Mutating a minibinder against a Pseudomonas toxin 44 domain protein

The target was the bacterial toxin 44 domain-containing protein from Pseudomonas.

Target sequence: MEELAAYIADEMNRNISHPSVLEMKELNSYDAEAETREYMALPFYKRLGTQPDFHAFALAKQARAFALWTERVGQNRPWDHKPMIKSKFDGAWQKQGAHDYFHDIWSNIHYGYVGIASGFSESVLFDGAGAEQIISDTVRRIQHGEKYPGPSKTPNVEGLRAWDDAPDRESIQIGVNLYHRYPQGGIRSKIIMEKVLEIHPARWMKGIRPHECE

Starting binder sequence: SKEKIYATAGDIKEMIIKELKKSPGGSATIVLLEALEALNSAVQKLLNGDFDDDDDDDDDDYYLRRRRSRR

Predicted structure:
């Protein structure tokens, strides 16, 4: 599992300076309130026309930033790490001690880390993941049959994020917290391993399973 | 069926809107817009018969294991 942690650490360090992240960060940094204040501070002869709709500009910029994000992290897009993890690390489950860990954990750590680096709020990242999970669960059930349960809400969690799986929220939170501590990269596999292993196994829910004896 | 796909999409839309009204953050408009775009894309793929398998049997151990966690 250490090699997988090294792989995702290298991806995180590389991707926070990717041109798309820099563009999204700039788009998400647009401050309509500051732009309004600057406009209102201009001499009256510079304000003779219709005032620009700064809040509409902010919304358009945020929507463009999210479109760029989806092009990166969407299914089978460059920052969907699940196919690469399956290929490089022998499937969707990787052994660590008495447990196997599901490959989504590492994909979600990257999502949280690079998502915050791109200037998205935690609310956007967590609730967006919940919406995506509702859609993904429904499509899976339509395409592959009613044996799949469809969308499921986590008890005692509020809002759209409750419809994401508990392991996804845990792993996204690790990525977010790593950004707050290491906003300029320098993530090492040892730190990722430490953050994953310090989570009590019961909190991973279906994100872990007992490893078959070998 | 085409009618069932549209009805399901309507149900998902209503569920997403209801859950976003519970969200504490100010980003609900952006999340809603992107969720609706993702839903429309999913509906179009289903209608066009683009049944891309994003799963293999290894993933099924994850996606089918919900029952024991619901006590």
């Amino acid at each position: 599992m250490e090699e997988l942690a090294a792989y995702i650490a290298d991806e995180m360090n590389r991707n926070i300076s990717h041109p798309s992240v820099l563009e999204m960060k700039e788009l998400n940094s647009y401050d309509a309130e500051a732009e309004t204040r600057e406009y209102m501070a201009l001499p009256f002869y510079k304000r003779l026309g219709t005032q620009p709709d700064f809040h509409a500009f902010a919304l358009a910029k945020q929507a463009r930033a999210f479109a760029l994000w989806t092009e990166r992290v969407g299914q089978n897009r460059p920052w969907d790490h699940k196919p690469m993890i399956k290929s490089k690390f022998d499937g969707a489950w990787q052994k660590q001690g008495a447990h196997d860990y599901f490959h989504d954990i590492w994909s979600n750590i990257h999502y949280g880390y690079v998502g915050i680096a791109s200037g998205f709020s935690e609310s956007v990242l967590f609730d967006g993941a919940g919406a995506e999970q509702i859609i993904s669960d429904t499509v899976r059930r339509i395409q592959h049959g009613e044996k799949y349960p469809g969308p499921s809400k986590t008890p005692n969690v509020e809002g759209l994020r409750a419809w994401d799986d508990a392991p996804d929220r845990e792993s996204i939170q690790i990525g977010v917290n790593l950004y707050h501590r290491y906003p300029q990269g320098g993530i090492r596999s040892k730190i990722i391993m430490e953050k994953v292993l310090e989570i009590h196994p019961a909190r991973w829910m279906k994100g872990i399973r007992p490893h078959e004896c070998e | 069926s085409k009618e069932k796909i549209y009805a399901t999409a309507g149900d998902i839309k209503e569920m997403i809107i209801k859950e976003l009204k519970k969200s504490p953050g100010g980003s609900a408009t952006i999340v809603l817009l992107e969720a609706l775009e993702a839903l429309n894309s999913a509906v179009q793929k289903l209608l066009n018969g683009d049944f891309d398998d994003d799963d293999d049997d290894d993933d099924d151990d994850y996606y089918l294991r919900r029952r024991r966690s619901r006590r």

Every structure, gain, loss and neutral result described here was computed, not measured.

The first candidate, L46->M in the binder, produced much looser predicted binding than the starting design. In the binder's second helix, leucine had rested against target V139, I142 and Q143. Methionine kept only I142 and the pose shifted, suggesting that a compact, branched side chain suited this patch better than a flexible one. The starting sequence remained the working design.

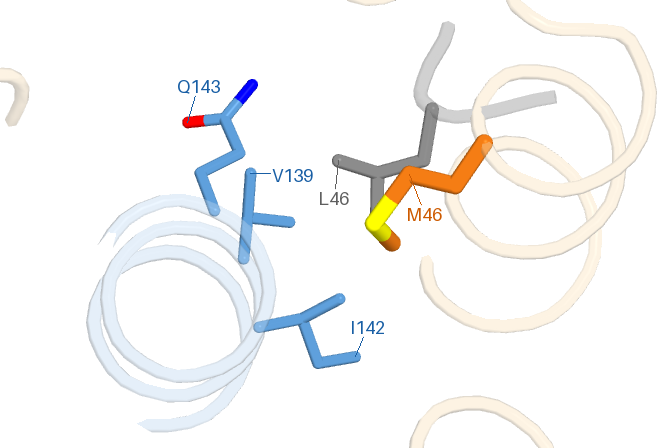
Binder L46->M beside target V139, I142 and Q143, with the old side chain gray, the new one orange and target residues blue. Here and below, any dashes link polar atoms that lie close in one sampled model; the discussion ignores those that don't recur across predictions.

R70->F left the binder's modelled hold on the target looser. The tail arginine had no steady partner, whereas phenylalanine reached target G74, Q75, E132 and S136. However, the binder shifted and its D58 lost hydrogen bonds to target A92 and W93, which may have outweighed the new packing. The mutation was dropped.

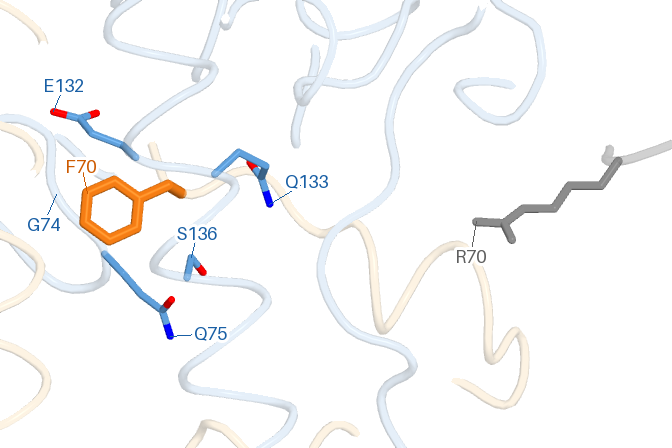
R70->F near target Q75, E132 and S136, with the old binder overlaid on the new pose.

The predicted grip of the D50->L variant loosened sharply. This loop aspartate had only grazed target Q143, and leucine found no lasting contact. Binder I12, I16 and E19 lost packing elsewhere, but the local contacts did not explain so large a loss. D50 stayed.

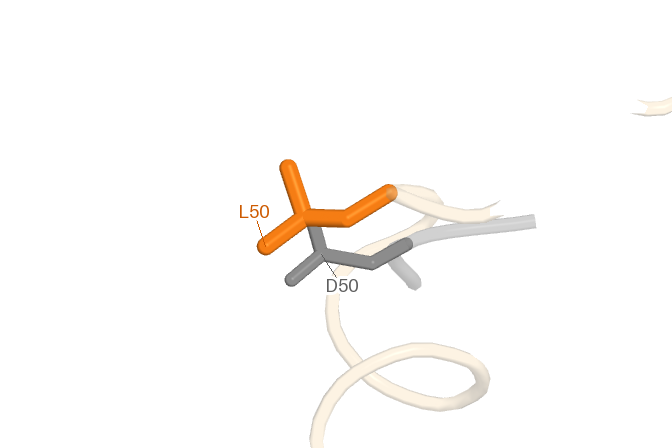
D50->L, with no target residue close enough to draw.

Variant A42->I/D52->A/D58->L showed a predicted affinity loss and was set aside. Binder I42 met target I135, while A52 gave up a faint contact with target Q143. In the third helix, binder L58 lay against target R140 and H144 instead of hydrogen bonding to A92 and W93. That relocation was a plausible cost, though no mutation was tested separately.

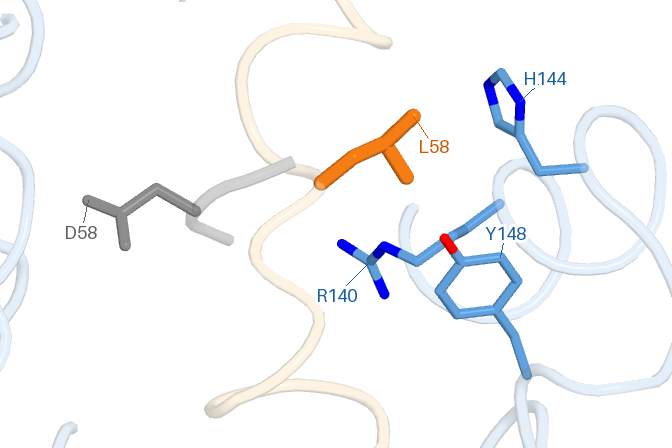
D58->L near target R140, H144 and Y148, with the old binder overlaid on the new pose.

I30->Q/V31->I/L39->Y produced far looser computed binding than the working design. Along the second helix, binder I30 had touched target L59, Q62 and F66, binder V31 target V124 and D127, and binder L39 target I135. The candidate could not be placed reliably and was discarded. Added polarity and bulk may have disrupted this largely nonpolar face.

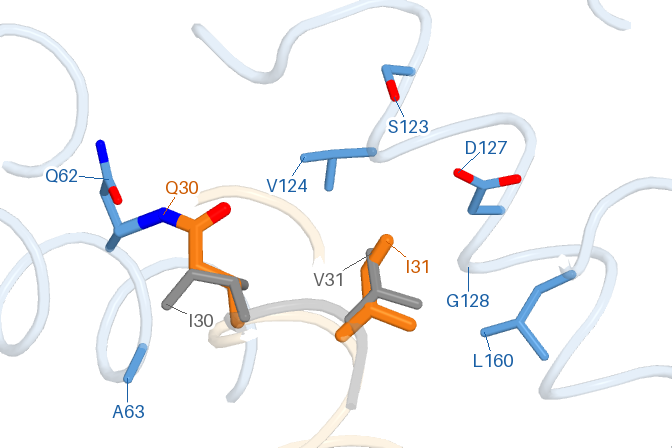
V31->I and I30->Q near target Q62, A63, V124 and D127.

Y62->A left the predicted hold about as it was. The third-helix tyrosine had contacted target W93, F102 and K206 and hydrogen bonded to D165, and alanine kept none of this. The pose shifted and binder L64 reached target W93, perhaps compensating for a residue that had looked essential. The working design kept Y62.

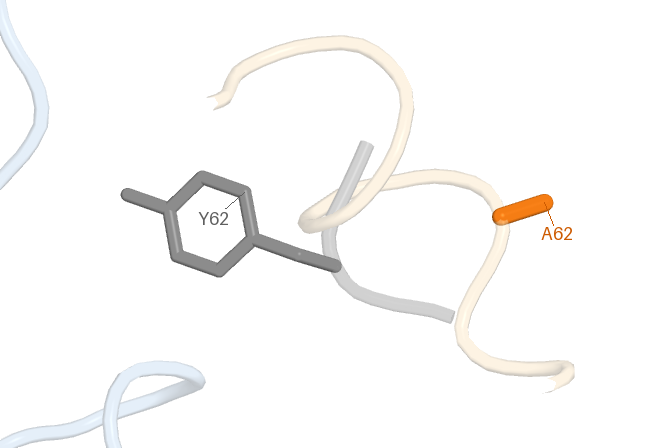
Y62->A, with the old binder overlaid on the new pose and no target residue near enough to draw.

The modelled grip of the A35->L/F51->V/D56->L variant loosened. In the second helix, binder L35 filled out against target A131, I134, I135 and L160, and in the loop V51 still met target Q143. However, binder position 56 lost its salt bridge to target K86, and binder I16 and E19 came off target L160. The larger residue at 35 may have displaced existing packing. None of the mutations was kept.

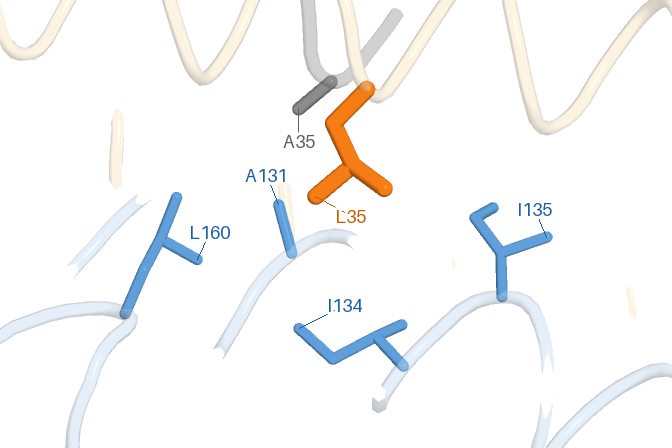
A35->L among target A131, I134, I135 and L160.

Variant A42->D/F51->W/D53->E gave a large loss of predicted affinity and was dropped. Binder D42 and W51 both contacted target V139, while E53 lost a marginal contact with target H144. The pose moved, separating binder D58 from target A92 and W93. A carboxylate against valine is costly to strip of water and may have contributed, as may the bulky tryptophan.

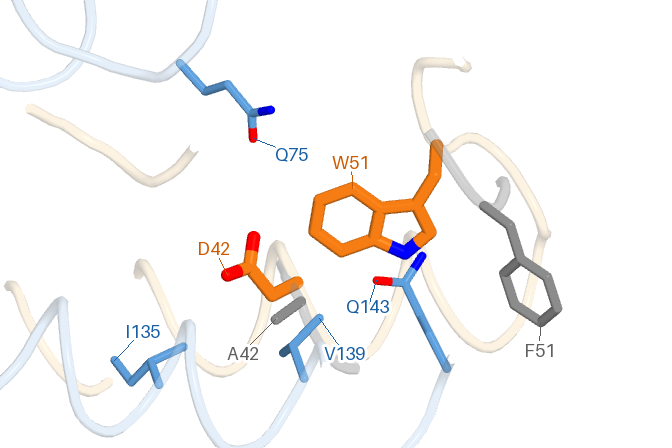
F51->W and A42->D near target I135, V139 and Q143.

E19->H/S23->Y/R66->W produced much looser predicted binding. Binder E19, in the first helix, had hydrogen bonded to target W163, and the loop residue S23 to target D127. In the tail, binder R66 had formed salt bridges with target D137 and D165. No dependable pose emerged, so the loss of these polar links was only a possible explanation. The working design was unchanged.

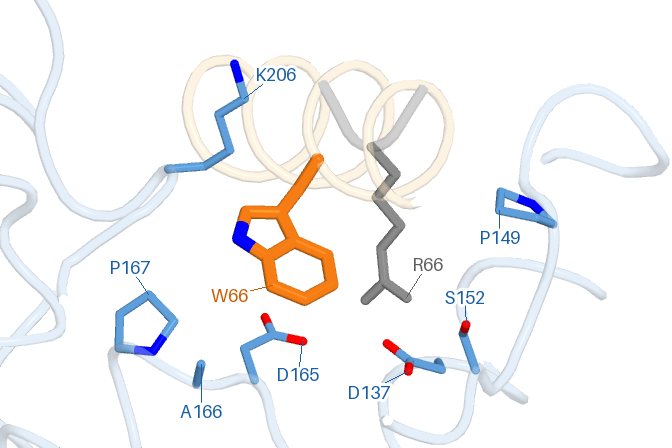
R66->W near target D137, P149, S152 and D165.

E19->L/D53->P/Y62->E left the computed hold far looser, again without a trustworthy pose, and was discarded. Leucine could not supply the side-chain hydrogen bond of binder E19 to target W163. Proline would restrict the binder's loop, and glutamate at 62 might repel target D165, but these effects could not be separated.

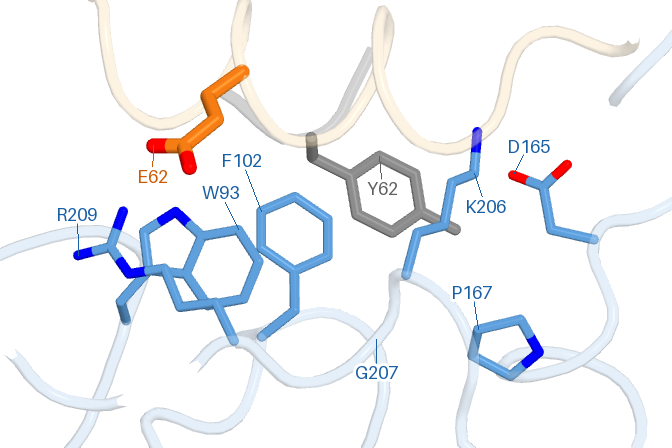
Y62->E near target W93, F102, D165 and K206, with the variant overlaid on the earlier design's pose.

The predicted grip of the D55->L variant tightened. The loop aspartate had made no steady contact, whereas leucine settled against target R140, H144 and Y148. Binder I30 also gained target A63. Aromatic rings and the aliphatic stem of arginine offer surfaces that leucine can cover, so the gain probably came from putting an idle position to use. This candidate became the working design.

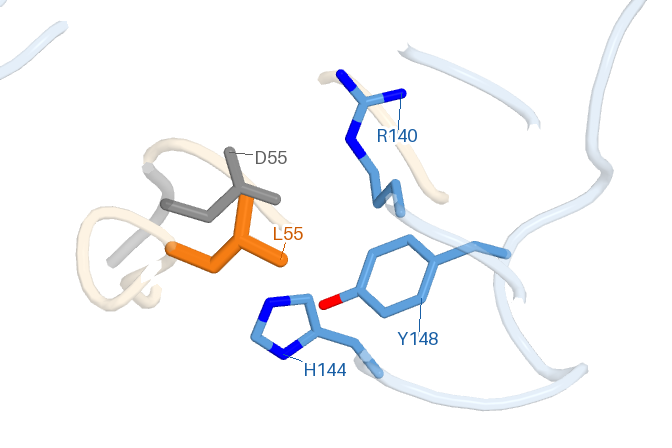
D55->L beside target R140, H144 and Y148.

Variant E19->H/A38->D/L46->E showed a large predicted affinity loss against the new working design and was not kept. Binder E19 had engaged target G159, L160 and W163, and binder A38 had sat just within reach of target E132 and I135. The variant had no reliable placement. New negative charges near target E132 and at the V139 and I142 patch, previously covered by binder L46, were plausible liabilities.

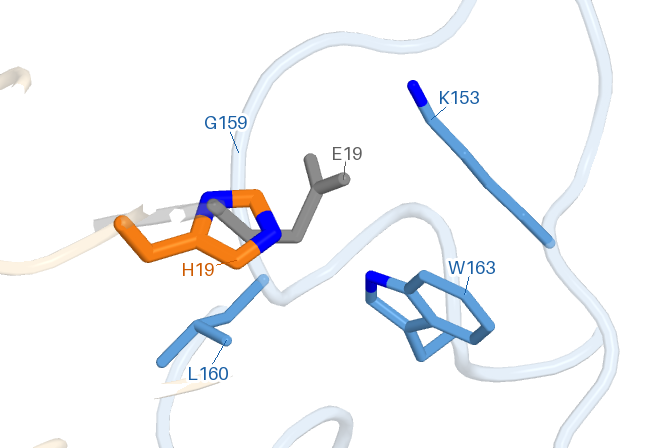
E19->H near target K153, G159, L160 and W163.

D54->Y/Y62->N/R66->S produced looser modelled binding. Binder Y54 found target V139 in a shifted pose, but N62 left target W93 and F102, and S66 lacked the salt bridges to target D137 and D165. Since removing the ring of binder Y62 had earlier been neutral, the other mutations or their combination seemed likelier causes. The candidate was dropped.

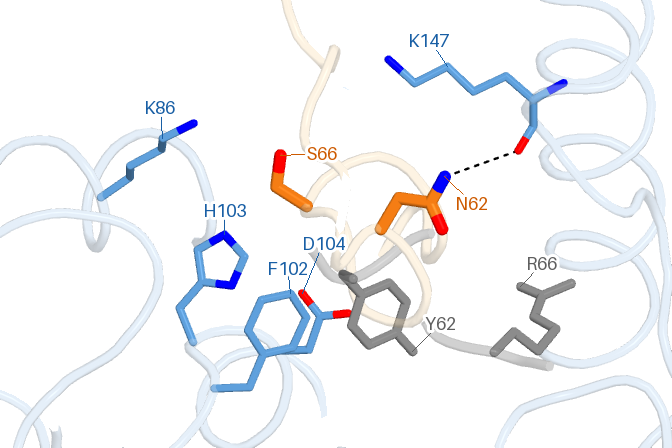
R66->S and Y62->N with target K86, F102 and K147, the old binder overlaid on the new pose.

I16->L left the predicted hold looser. In the first helix, isoleucine had leaned on target L160, while leucine only brushed I134 and L160. Binder E19 also lost target W163, and binder L20 lost target L160. Moving one branch of the side chain apparently unsettled its neighbours, and the working design stayed as it was.

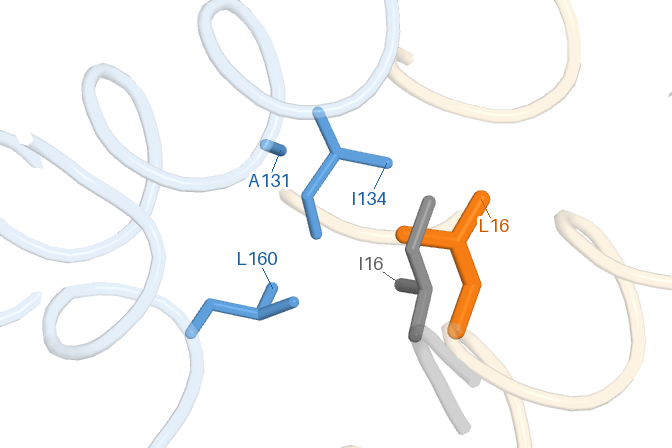
I16->L near target A131, I134 and L160.

The computed grip of the V31->I/E34->F/L39->Y variant loosened greatly, and it was set aside. The packing partners persisted: target V124 and D127 for binder I31, target F66 for binder F34, and target I135 for binder Y39. Hydrogen bonds were lost from binder position 34 to target T70 and from binder S27 to target S121, which hardly explained the size of the drop. Both candidates carrying V31->I/L39->Y had fared very poorly, hinting at little room for extra bulk.

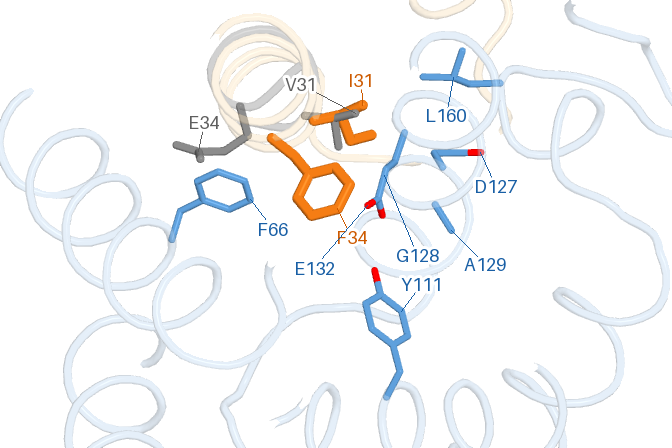
V31->I and E34->F near target F66, D127, G128 and E132.

Variant M15->L/D58->E/Y63->R gave a predicted affinity gain. In the first helix, binder L15 kept methionine's contacts with target I134 and W163. Binder E58 preserved the hydrogen bonds to target A92 and W93 and extended to G91. Binder R63 stayed against target R140 and Y148, despite sharing the charge of R140. The longer acid or the less flexible leucine may have helped, but neither was isolated. All three mutations entered the working design.

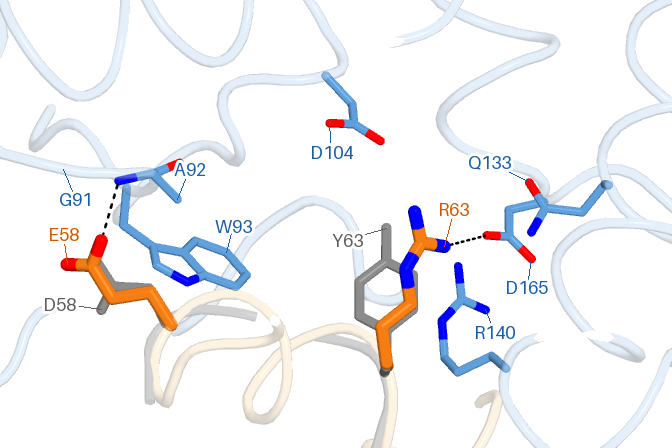
D58->E and Y63->R near target G91, A92, W93 and R140.

I16->L/L20->A/D59->E produced tighter predicted binding and was carried forward whole. Binder L16 now nestled against target A131 and I134, while the smaller A20 still reached target L160. Binder E59 retained the salt bridge to target K86 and added contact with F102. I16->L had been unfavorable alone, so its effect may have depended on room made at position 20 or on the leucine now at 15. The accompanying mutations might also simply have outweighed it.

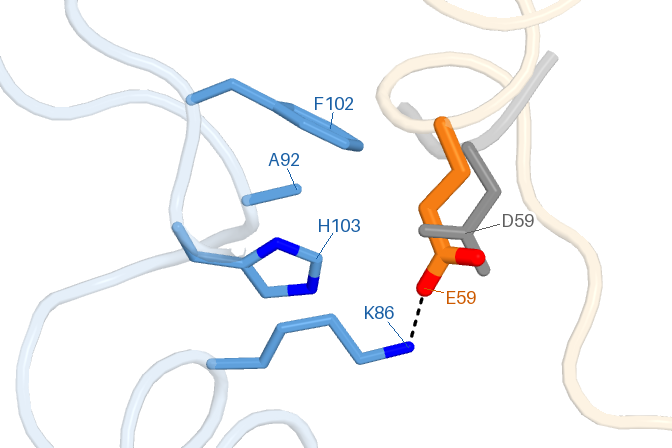
D59->E near target K86, A92, F102 and H103.

E58->I/D61->E/R66->W left the modelled hold looser and was not adopted. Binder I58 lost the hydrogen bonds to target A92 and W93, and E61 lacked the salt bridge to target R209 despite keeping its charge. Binder W66 still touched target K206, but L55 slipped off target R140. Weaker polar anchoring of the third helix was a likely cause.

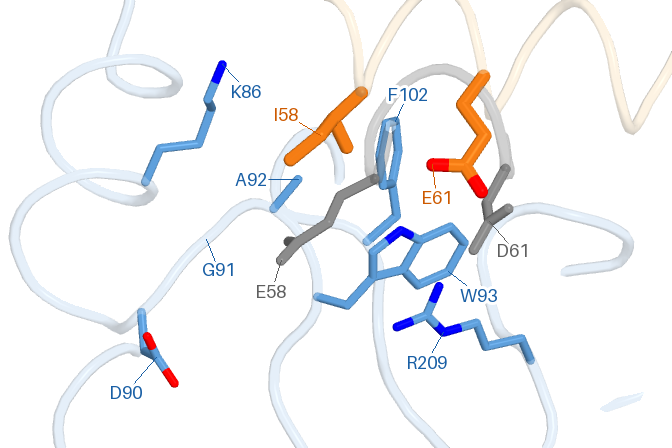
E58->I and D61->E near target A92, W93 and R209.

The best design overall carried M15->L/I16->L/L20->A/D55->L/D58->E/D59->E/Y63->R. It was predicted to bind far better than the start, with a confidently modelled interface.

Final binder sequence: SKEKIYATAGDIKELLIKEAKKSPGGSATIVLLEALEALNSAVQKLLNGDFDDDLDDEEDDYRLRRRRSRR

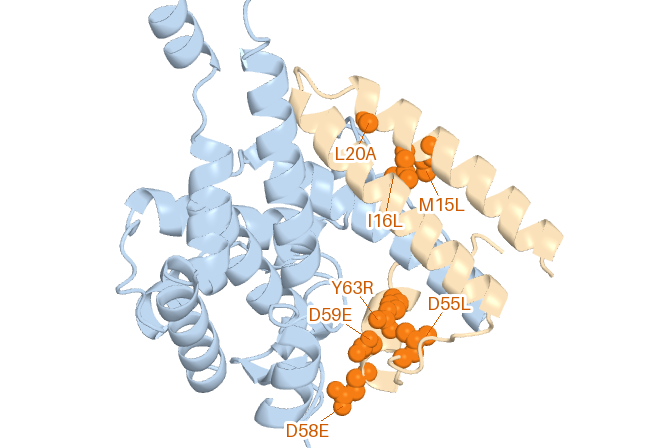
The whole final complex, with the target pale blue, the binder pale orange and side chains that differ from the start as orange spheres.

The predictions favored compact nonpolar side chains along the target's helices. Binder I12, L15 and L16 gathered around target I134, binder I30 and V31 around target V124, and binder L46 against target V139 and I142. Single mutations most clearly supported keeping L46 and D50 in the binder and placing leucine at 55, against target R140, H144 and Y148.

The favored designs also kept hydrogen bonds from binder E19, S23 and E34 to target W163, D127 and T70, respectively. They had acids at binder 56 and 59 for target K86, at 58 for target A92 and W93, and at 61 for target R209, although this evidence came from combined mutations. The ring of binder Y62 appeared dispensable. Again judging from combinations, the predictions argued against acids at binder 38, 42 and 46, extra bulk at 31 and 39, and nonpolar residues at 58. New hydrophobic contact was favored where it left the existing anchors in place.